# Fitting a helical minibinder to a charged and aromatic surface

How can a small protein grip a surface where aromatic rings lie among acidic and basic side chains? It has to cover the rings without stranding the charges. The target posing this problem is an unannotated protein from a freshwater metagenome, or possibly one domain of it.

Target sequence: MPLDDPSSDRDLVGRAPHDPEAFAVLYRRYVHRVRAFAVRRCGNTTVADDITAIVFERAWRNLPGLEVPDQGVGPWLFRIASNELASHFRKTARGRRARERIESTPPPRVPDPADITVERADRAAVHKALNRLNPRHQEVISLRYLAGLSPQETAEIMGITPSVVAAVLHRALNALQQVINRQRVDGHNGPQYE

Starting binder, 91 residues: MKKEEKLRKLARLFFKALLKVDVFPPPGDDEPLDAAAKVGEKFFKAMQKLQKIDEDDDEDAIKAIVEDILKVLEKMEKIAEKIKEKKEEEE

In silico complex, binder last:
Amino acid sequence: MPLDDPSSDRDLVGRAPHDPEAFAVLYRRYVHRVRAFAVRRCGNTTVADDITAIVFERAWRNLPGLEVPDQGVGPWLFRIASNELASHFRKTARGRRARERIESTPPPRVPDPADITVERADRAAVHKALNRLNPRHQEVISLRYLAGLSPQETAEIMGITPSVVAAVLHRALNALQQVINRQRVDGHNGPQYE
Amino acid sequence: MKKEEKLRKLARLFFKALLKVDVFPPPGDDEPLDAAAKVGEKFFKAMQKLQKIDEDDDEDAIKAIVEDILKVLEKMEKIAEKIKEKKEEEE
Repeated sequence: MPLDDPSSDRDLVGRAPHDPEAFAVLYRRYVHRVRAFAVRRCGNTTVADDITAIVFERAWRNLPGLEVPDQGVGPWLFRIASNELASHFRKTARGRRARERIESTPPPRVPDPADITVERADRAAVHKALNRLNPRHQEVISLRYLAGLSPQETAEIMGITPSVVAAVLHRALNALQQVINRQRVDGHNGPQYE
Repeated sequence: MKKEEKLRKLARLFFKALLKVDVFPPPGDDEPLDAAAKVGEKFFKAMQKLQKIDEDDDEDAIKAIVEDILKVLEKMEKIAEKIKEKKEEEE
């Protein structure tokens, strides 16, 4: 079992421009989380691997002068991943319809993030529905649930306040549920889900 | 091609090859994984060398470093092939 350096992200970032092993530690610390995030977000391992490679290329190039917050570089890496996924979807046919918006303001009811097993949905259905949401809704769901970032971390990445994160997340989850529901209704001739 | 574009391309190829090796999750008794870790260290050192060269630097020096990096990438791909073949034989 390999032993790895327990140093803080801040210490590793400070050393990485002069010490290739410090960057390797950061890579090992985050690569599986970043890849899992990309796979869950897009449902395509080839695309996810491309995105992961871009994330670490950009991380490696932009480390000099990076100010590392106490929670480490994780949120920054997930910001890069989220931006690259958004760019990927904009370029592909699957991403072009994500701008169609469902803007309604029902009373708030936020599912517990631990209830990721939506009753009968599988991961592929969630990923397809996520890609149909507008970019802001995709981003907030991806950061909060797929990356597991706090409301404060999510707010920092998105350039908004934590209270706005909560409001956007509520709308994003409602929009996601509506897309999933439409897929099941419109799929009356398709999958045998009730 | 500008130096920055070469850096981006080489880094993306390396990190993509590194994902094929899956070098970090398996237990540490697999010799191809140990070799991959050493190759990765050489890659980062060579990339740092390339990054430090000024943008109007000697084209021959840049070419030599890029050739070293391509050899490192070739080694990583061969390690990934060995790992893939071993998995297929076990199935």

Every structure and effect on binding here comes from computational prediction, not measurement. Each mutant is compared with the parent, the best design so far, and all replacements are in the binder.

## Helix 1 and the charged surface

Would a mutant with R to K at position 8, K to E at 16, G to M at 28 and M to Q at 47 outcompete the parent? No, it is predicted to lose badly. No reliable bound arrangement emerges. The parent's K16 forms a salt bridge with the target's D50, which glutamate would probably repel, though the other replacements may contribute.

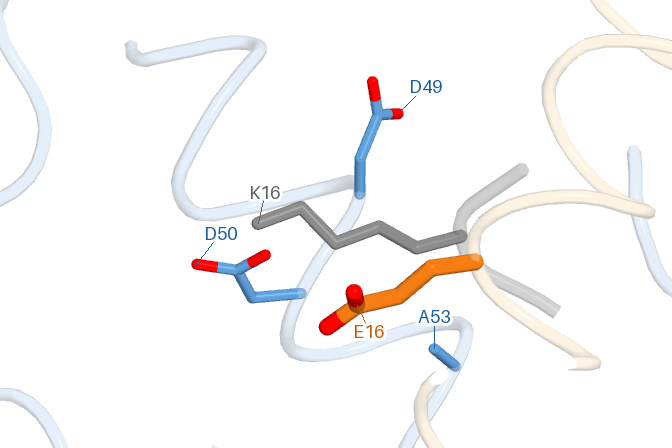
K to E at position 16 near the target's D49, D50 and A53, with the old side chain gray, the new one orange and target residues blue. Dashes in these pictures mark polar contacts in a single prediction; only those that persist from model to model count as bonds in the text.

Would R to K at position 8 with D to T at 22 be a gain or a loss? A predicted gain, and this becomes the parent. K8 still lies against the target's E57. Where D22 only grazed the target's H32, T22 rests on its Y27 and hydrogen-bonds to it, a plausible source of the improvement.

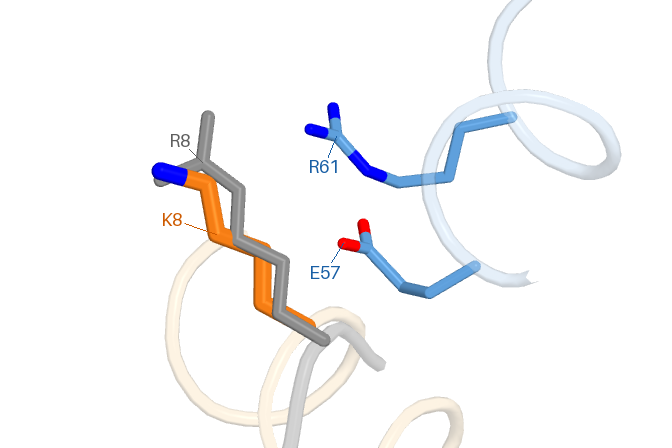
R to K at position 8, with the target's E57 and R61.

Is E to D at position 4 with T to Q at 22 affinity-enhancing, reducing or neutral? Affinity-reducing, by prediction. D4 gains a salt bridge to the target's R61, but Q22, lying on the target's Y27 and R28, loses threonine's hydrogen bond. Glutamine may be too long to place its polar tip there.

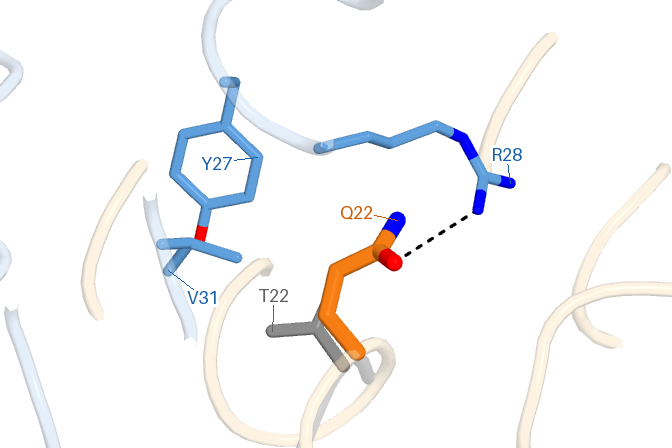
T to Q at position 22, with the target's Y27, R28 and V31.

## Around the target's W60

What do A to H at position 11, R to F at 12 and M to W at 47 do to affinity? Predicted affinity drops sharply. H11 and W47 keep their predecessors' partners, including the target's W60. F12 touches the target's D50, A53 and I54, but cannot reproduce arginine's salt bridge to E57, which may be costly.

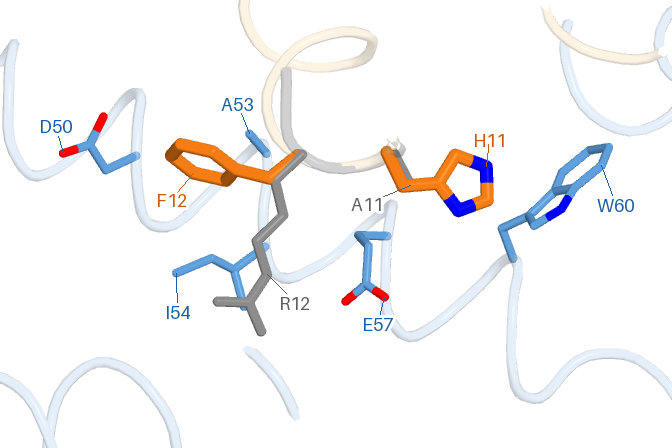
R to F at position 12 and A to H at 11, with the target's D50, A53, I54, E57 and W60.

Can a mutant with A to L at position 11, F to Y at 44 and Q to R at 48 out-bind the parent? Yes, it is predicted to, and all three are kept. L11 extends alanine's contact with the target's E57 and W60 to R61. On helix 2, Y44 retains phenylalanine's packing and adds a hydrogen bond to the target's A16 backbone. R48 preserves a bond to the target's P17 backbone and also leans on W60. Any of these could help.

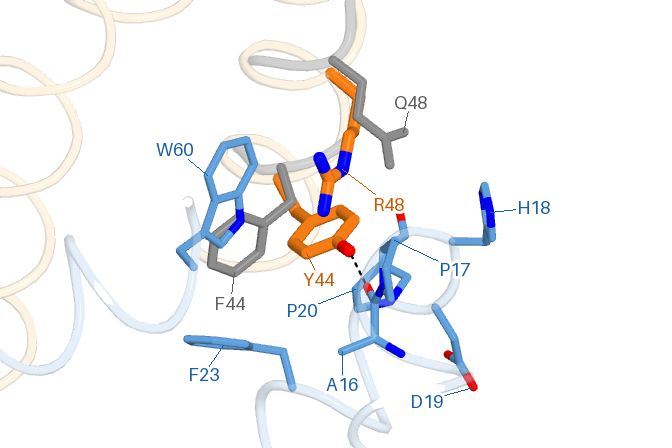
F to Y at position 44 and Q to R at 48, with the target's A16, P17, P20, F23 and W60.

## The far end of helix 1 and its neighbours

Could you tell me whether L to Q at position 19, T to L at 22, V to Q at 23 and M to L at 47 make binding tighter or looser? Much looser, as modelled. Q19 finds hydrogen bonds to the target's D49 and A53 backbone, but the binder's 19 and 23 both leave the target's R35, and L22 cannot hydrogen-bond to Y27. L47 stays on the target's W60. The new polar contacts apparently fail to compensate.

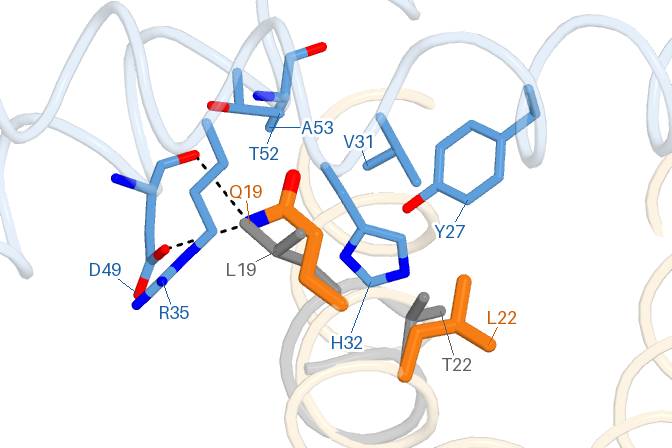
L to Q at position 19 and T to L at 22, with the target's Y27, R35, D49, T52 and A53.

Would L to V at position 18 with R to L at 48 outcompete the parent? No, it is expected to lose. V18 still meets the target's Y27, with a smaller side chain. L48 only brushes the target's P17 and W60, probably for lack of arginine's reach and hydrogen-bonding tip.

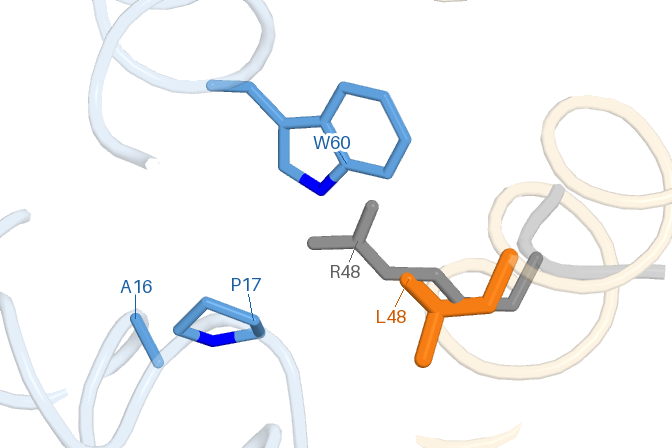
R to L at position 48, with the target's A16, P17 and W60.

Would L to A at position 7, K to I at 9, V to L at 23 and Q to A at 51 be a gain or a loss? Neither, in the prediction, so the parent stays. Positions 7 and 9 have no stable target contact, and L23 rests on the target's R35 as valine did. A51 gives up the target's W60, suggesting that glutamine's contact there is dispensable.

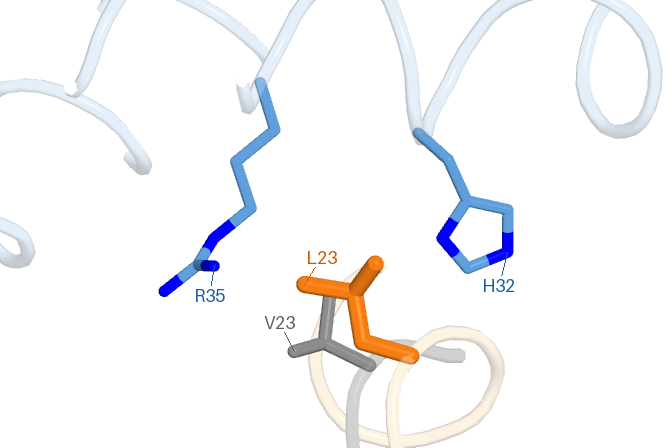
V to L at position 23, with the target's H32 and R35.

How would you classify the effect on affinity of K to M at position 8 with L to Y at 19? Strongly affinity-reducing, as computed. M8 stays on the target's E57 but has no complementary charge. Y19 leaves the target's D49 and T52 for V31, keeping R35, and a backbone hydrogen bond to the target's Y27 appears as T22's bond vanishes. The ring may be too bulky for leucine's place.

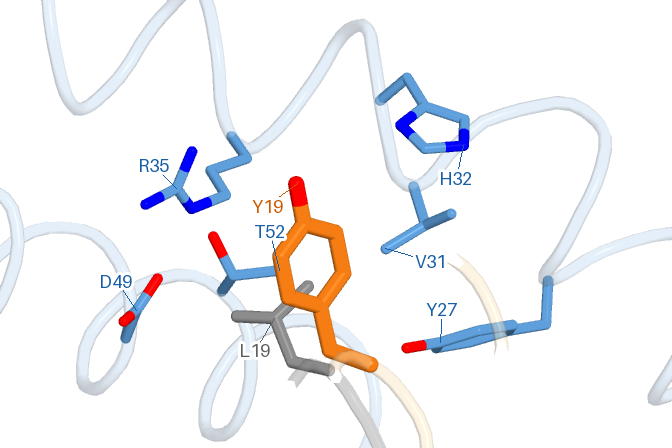
L to Y at position 19, with the target's Y27, V31, R35, D49 and T52.

What happens to affinity with R to E at position 12, T to D at 22 and Y to T at 44? Predicted affinity falls steeply. The model cannot settle on a complex. E12 would set an acid against the target's E57, D22 undoes an earlier replacement, and T44 removes the ring covering the target's P20, F23 and W60. Each is a possible cause.

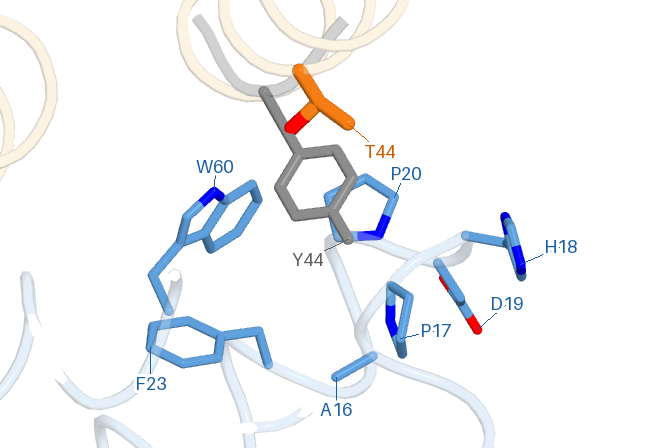
Y to T at position 44, with the target's A16, P20, F23 and W60.

Can V to R at position 23 with F to L at 24 out-bind the parent? No, the prediction is a tie, and the parent stays. R23 gains a salt bridge to the target's D49 but sits beside its positive R35, so the effects may cancel. Position 24, in a loop, loses only a glancing contact.

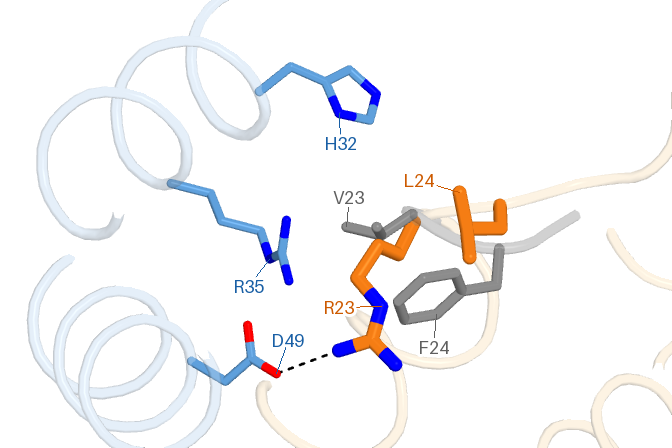
V to R at position 23 and F to L at 24, with the target's H32, R35 and D49.

Would you say that F to M at position 15, L to F at 18 and V to I at 23 tighten or loosen binding? They loosen it greatly, by prediction. F18 and I23 keep their partners, but T22's hydrogen bond disappears. M15 still reaches the target's F23, Y27 and F56, yet a flexible chain may fill this aromatic patch less well than a ring.

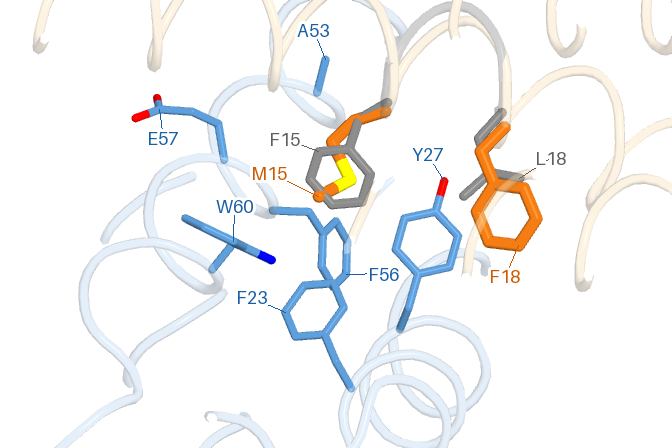
F to M at position 15 and L to F at 18, with the target's F23, Y27, F56 and W60.

Would E to D at position 4, L to R at 13, V to L at 23 and I to E at 62 outcompete the parent? Yes, plausibly, by prediction, and all four carry forward. The contacts explain little. D4 skims the target's R61, L23 keeps R35, and positions 13 and 62 have no stable partner, although the binder's F15 now also reaches the target's W60.

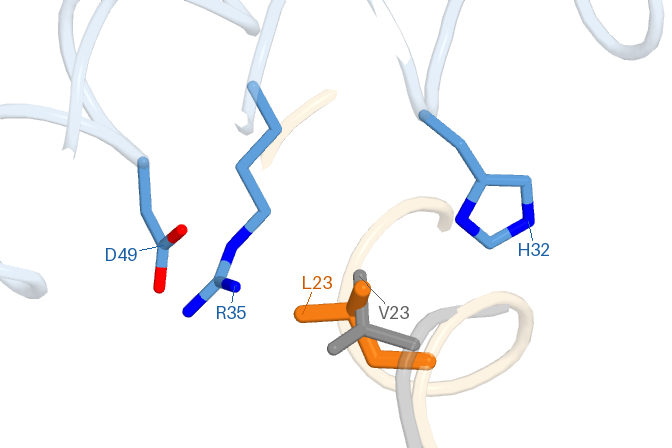
V to L at position 23, with the target's H32, R35 and D49.

## Helix 2 and the edges of the site

Would K to A at position 3, D to E at 4, E to S at 41 and R to H at 48 be a gain or a loss? A large predicted loss. E4 makes a salt bridge with the target's R61, and H48 bonds to its P17 backbone, while position 3 stays uninvolved. However, S41 largely leaves the target's P20 and Y44 loses its backbone hydrogen bond, so helix 2 may be seated less well.

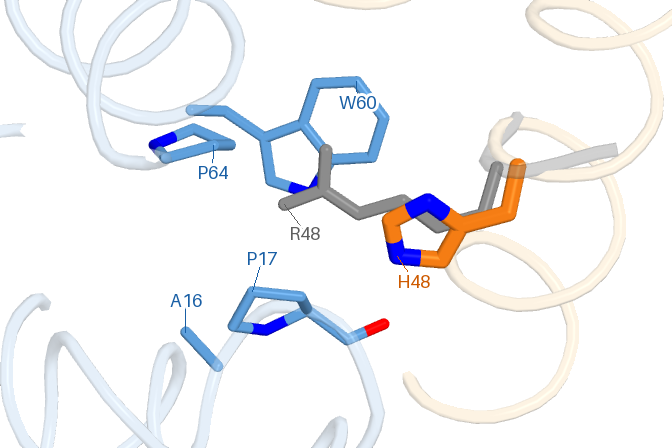
R to H at position 48, with the target's P17, W60 and P64.

Is M to F at position 47, with D to E at 56 and E to K at 74, affinity-enhancing, reducing or neutral? Markedly affinity-reducing, in the model. Only position 47 touches the target, still at W60. The binder's L19, T22 and K45 all lose contacts, so the rigid ring may shift the whole fit.

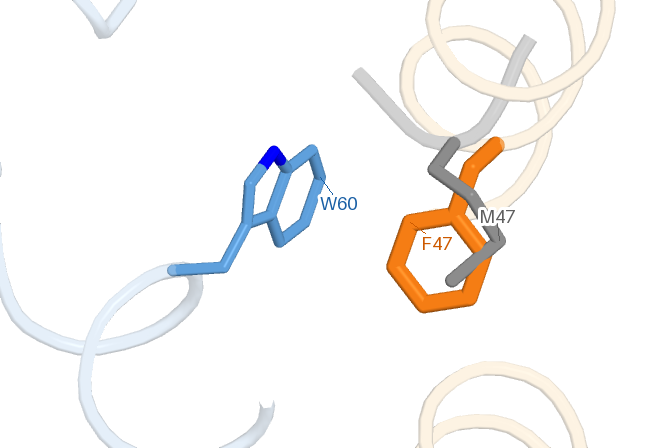
M to F at position 47, with the target's W60.

How does affinity respond to K to E at position 8, T to K at 22, L to M at 23 and Q to L at 51? It is predicted to decrease greatly. E8 brings a like charge to the target's E57, and K22 abandons its Y27; both probably hurt. M23 moves from the target's R35 to Y27 and R28, while L51 stays on W60.

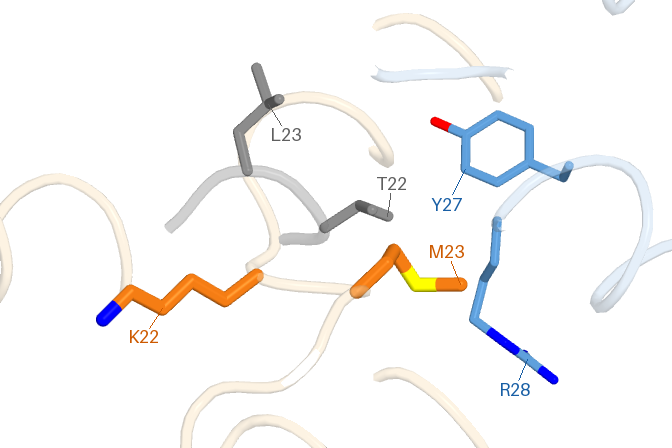
L to M at position 23 and T to K at 22, with the target's Y27 and R28 and the old binder laid onto the new pose.

Can L to I at position 11, R to M at 12, Y to F at 44 and R to Q at 48 out-bind the parent? No, it is predicted to fall far short. I11 keeps leucine's partners, but M12 loses the salt bridge to the target's E57, and F44 loses the target's A16 backbone and F23. Q48 trades the target's W60 for a bond to P17. The losses probably add up.

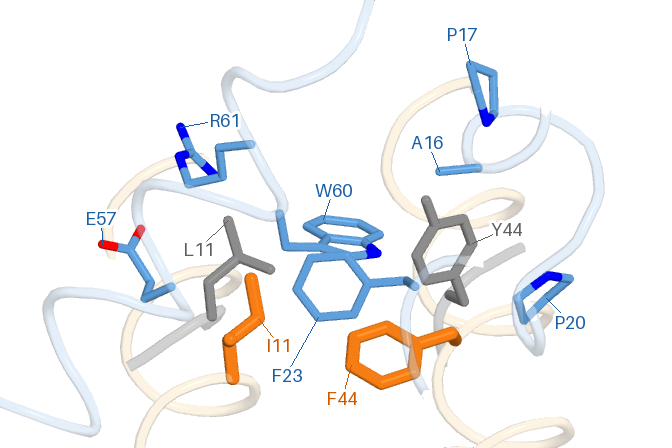
Y to F at position 44 and L to I at 11, with the target's A16, P20, F23, E57, W60 and R61.

Would you kindly say whether L to A at position 7 with E to K at 74 binds more tightly or more loosely? Neither; predicted binding is about the same, and the parent stays. Both positions lack stable target contacts before and after. This also makes K74 an unlikely cause of the earlier drop alongside F47.

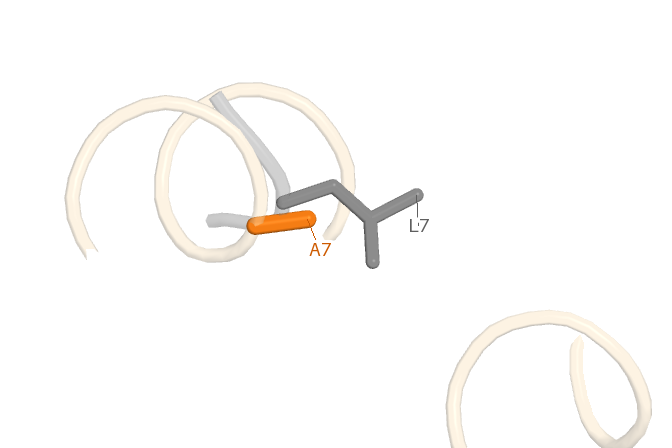
L to A at position 7, with no target residue close enough to draw.

## The whole interface

The best design is the mutant that introduced R13 and E62. Its predicted binding is far better than the start's, and its interface is modelled with confidence. It differs from the start by D4, K8, L11, R13, T22, L23, Y44, R48 and E62.

Final sequence: MKKDEKLKKLLRRFFKALLKVTLFPPPGDDEPLDAAAKVGEKFYKAMRKLQKIDEDDDEDAEKAIVEDILKVLEKMEKIAEKIKEKKEEEE

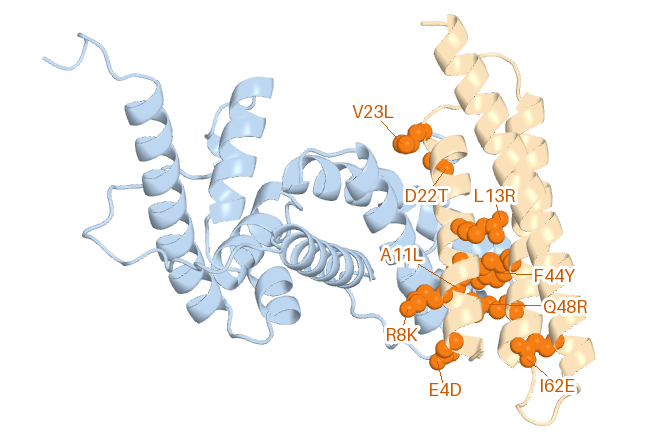
The final complex, with the target pale blue, the binder pale orange and side chains that differ from the start as orange spheres.

What does this target want? Because replacements came in groups, each preference is an inference. On helix 1, the predictions favor positive side chains at 8, 12 and 16, facing the target's E57 and D50. They favor phenylalanine at 15 against the aromatic patch, leucines at 11, 18 and 19, and a small hydrogen-bonding threonine at 22 beside the target's Y27. On helix 2, they favor tyrosine at 44, whose hydroxyl can reach the target's backbone, with flexible methionine at 47 and long arginine at 48 against the target's W60. Binder positions 7, 23, 24, 51 and 74 look more tolerant.

The predictions argue against acids at binder positions 8, 12 and 16, against rings at 19 and 47, and against giving up the hydrogen bonds at 22 and 44, even when a new salt bridge appears at the edge of the site.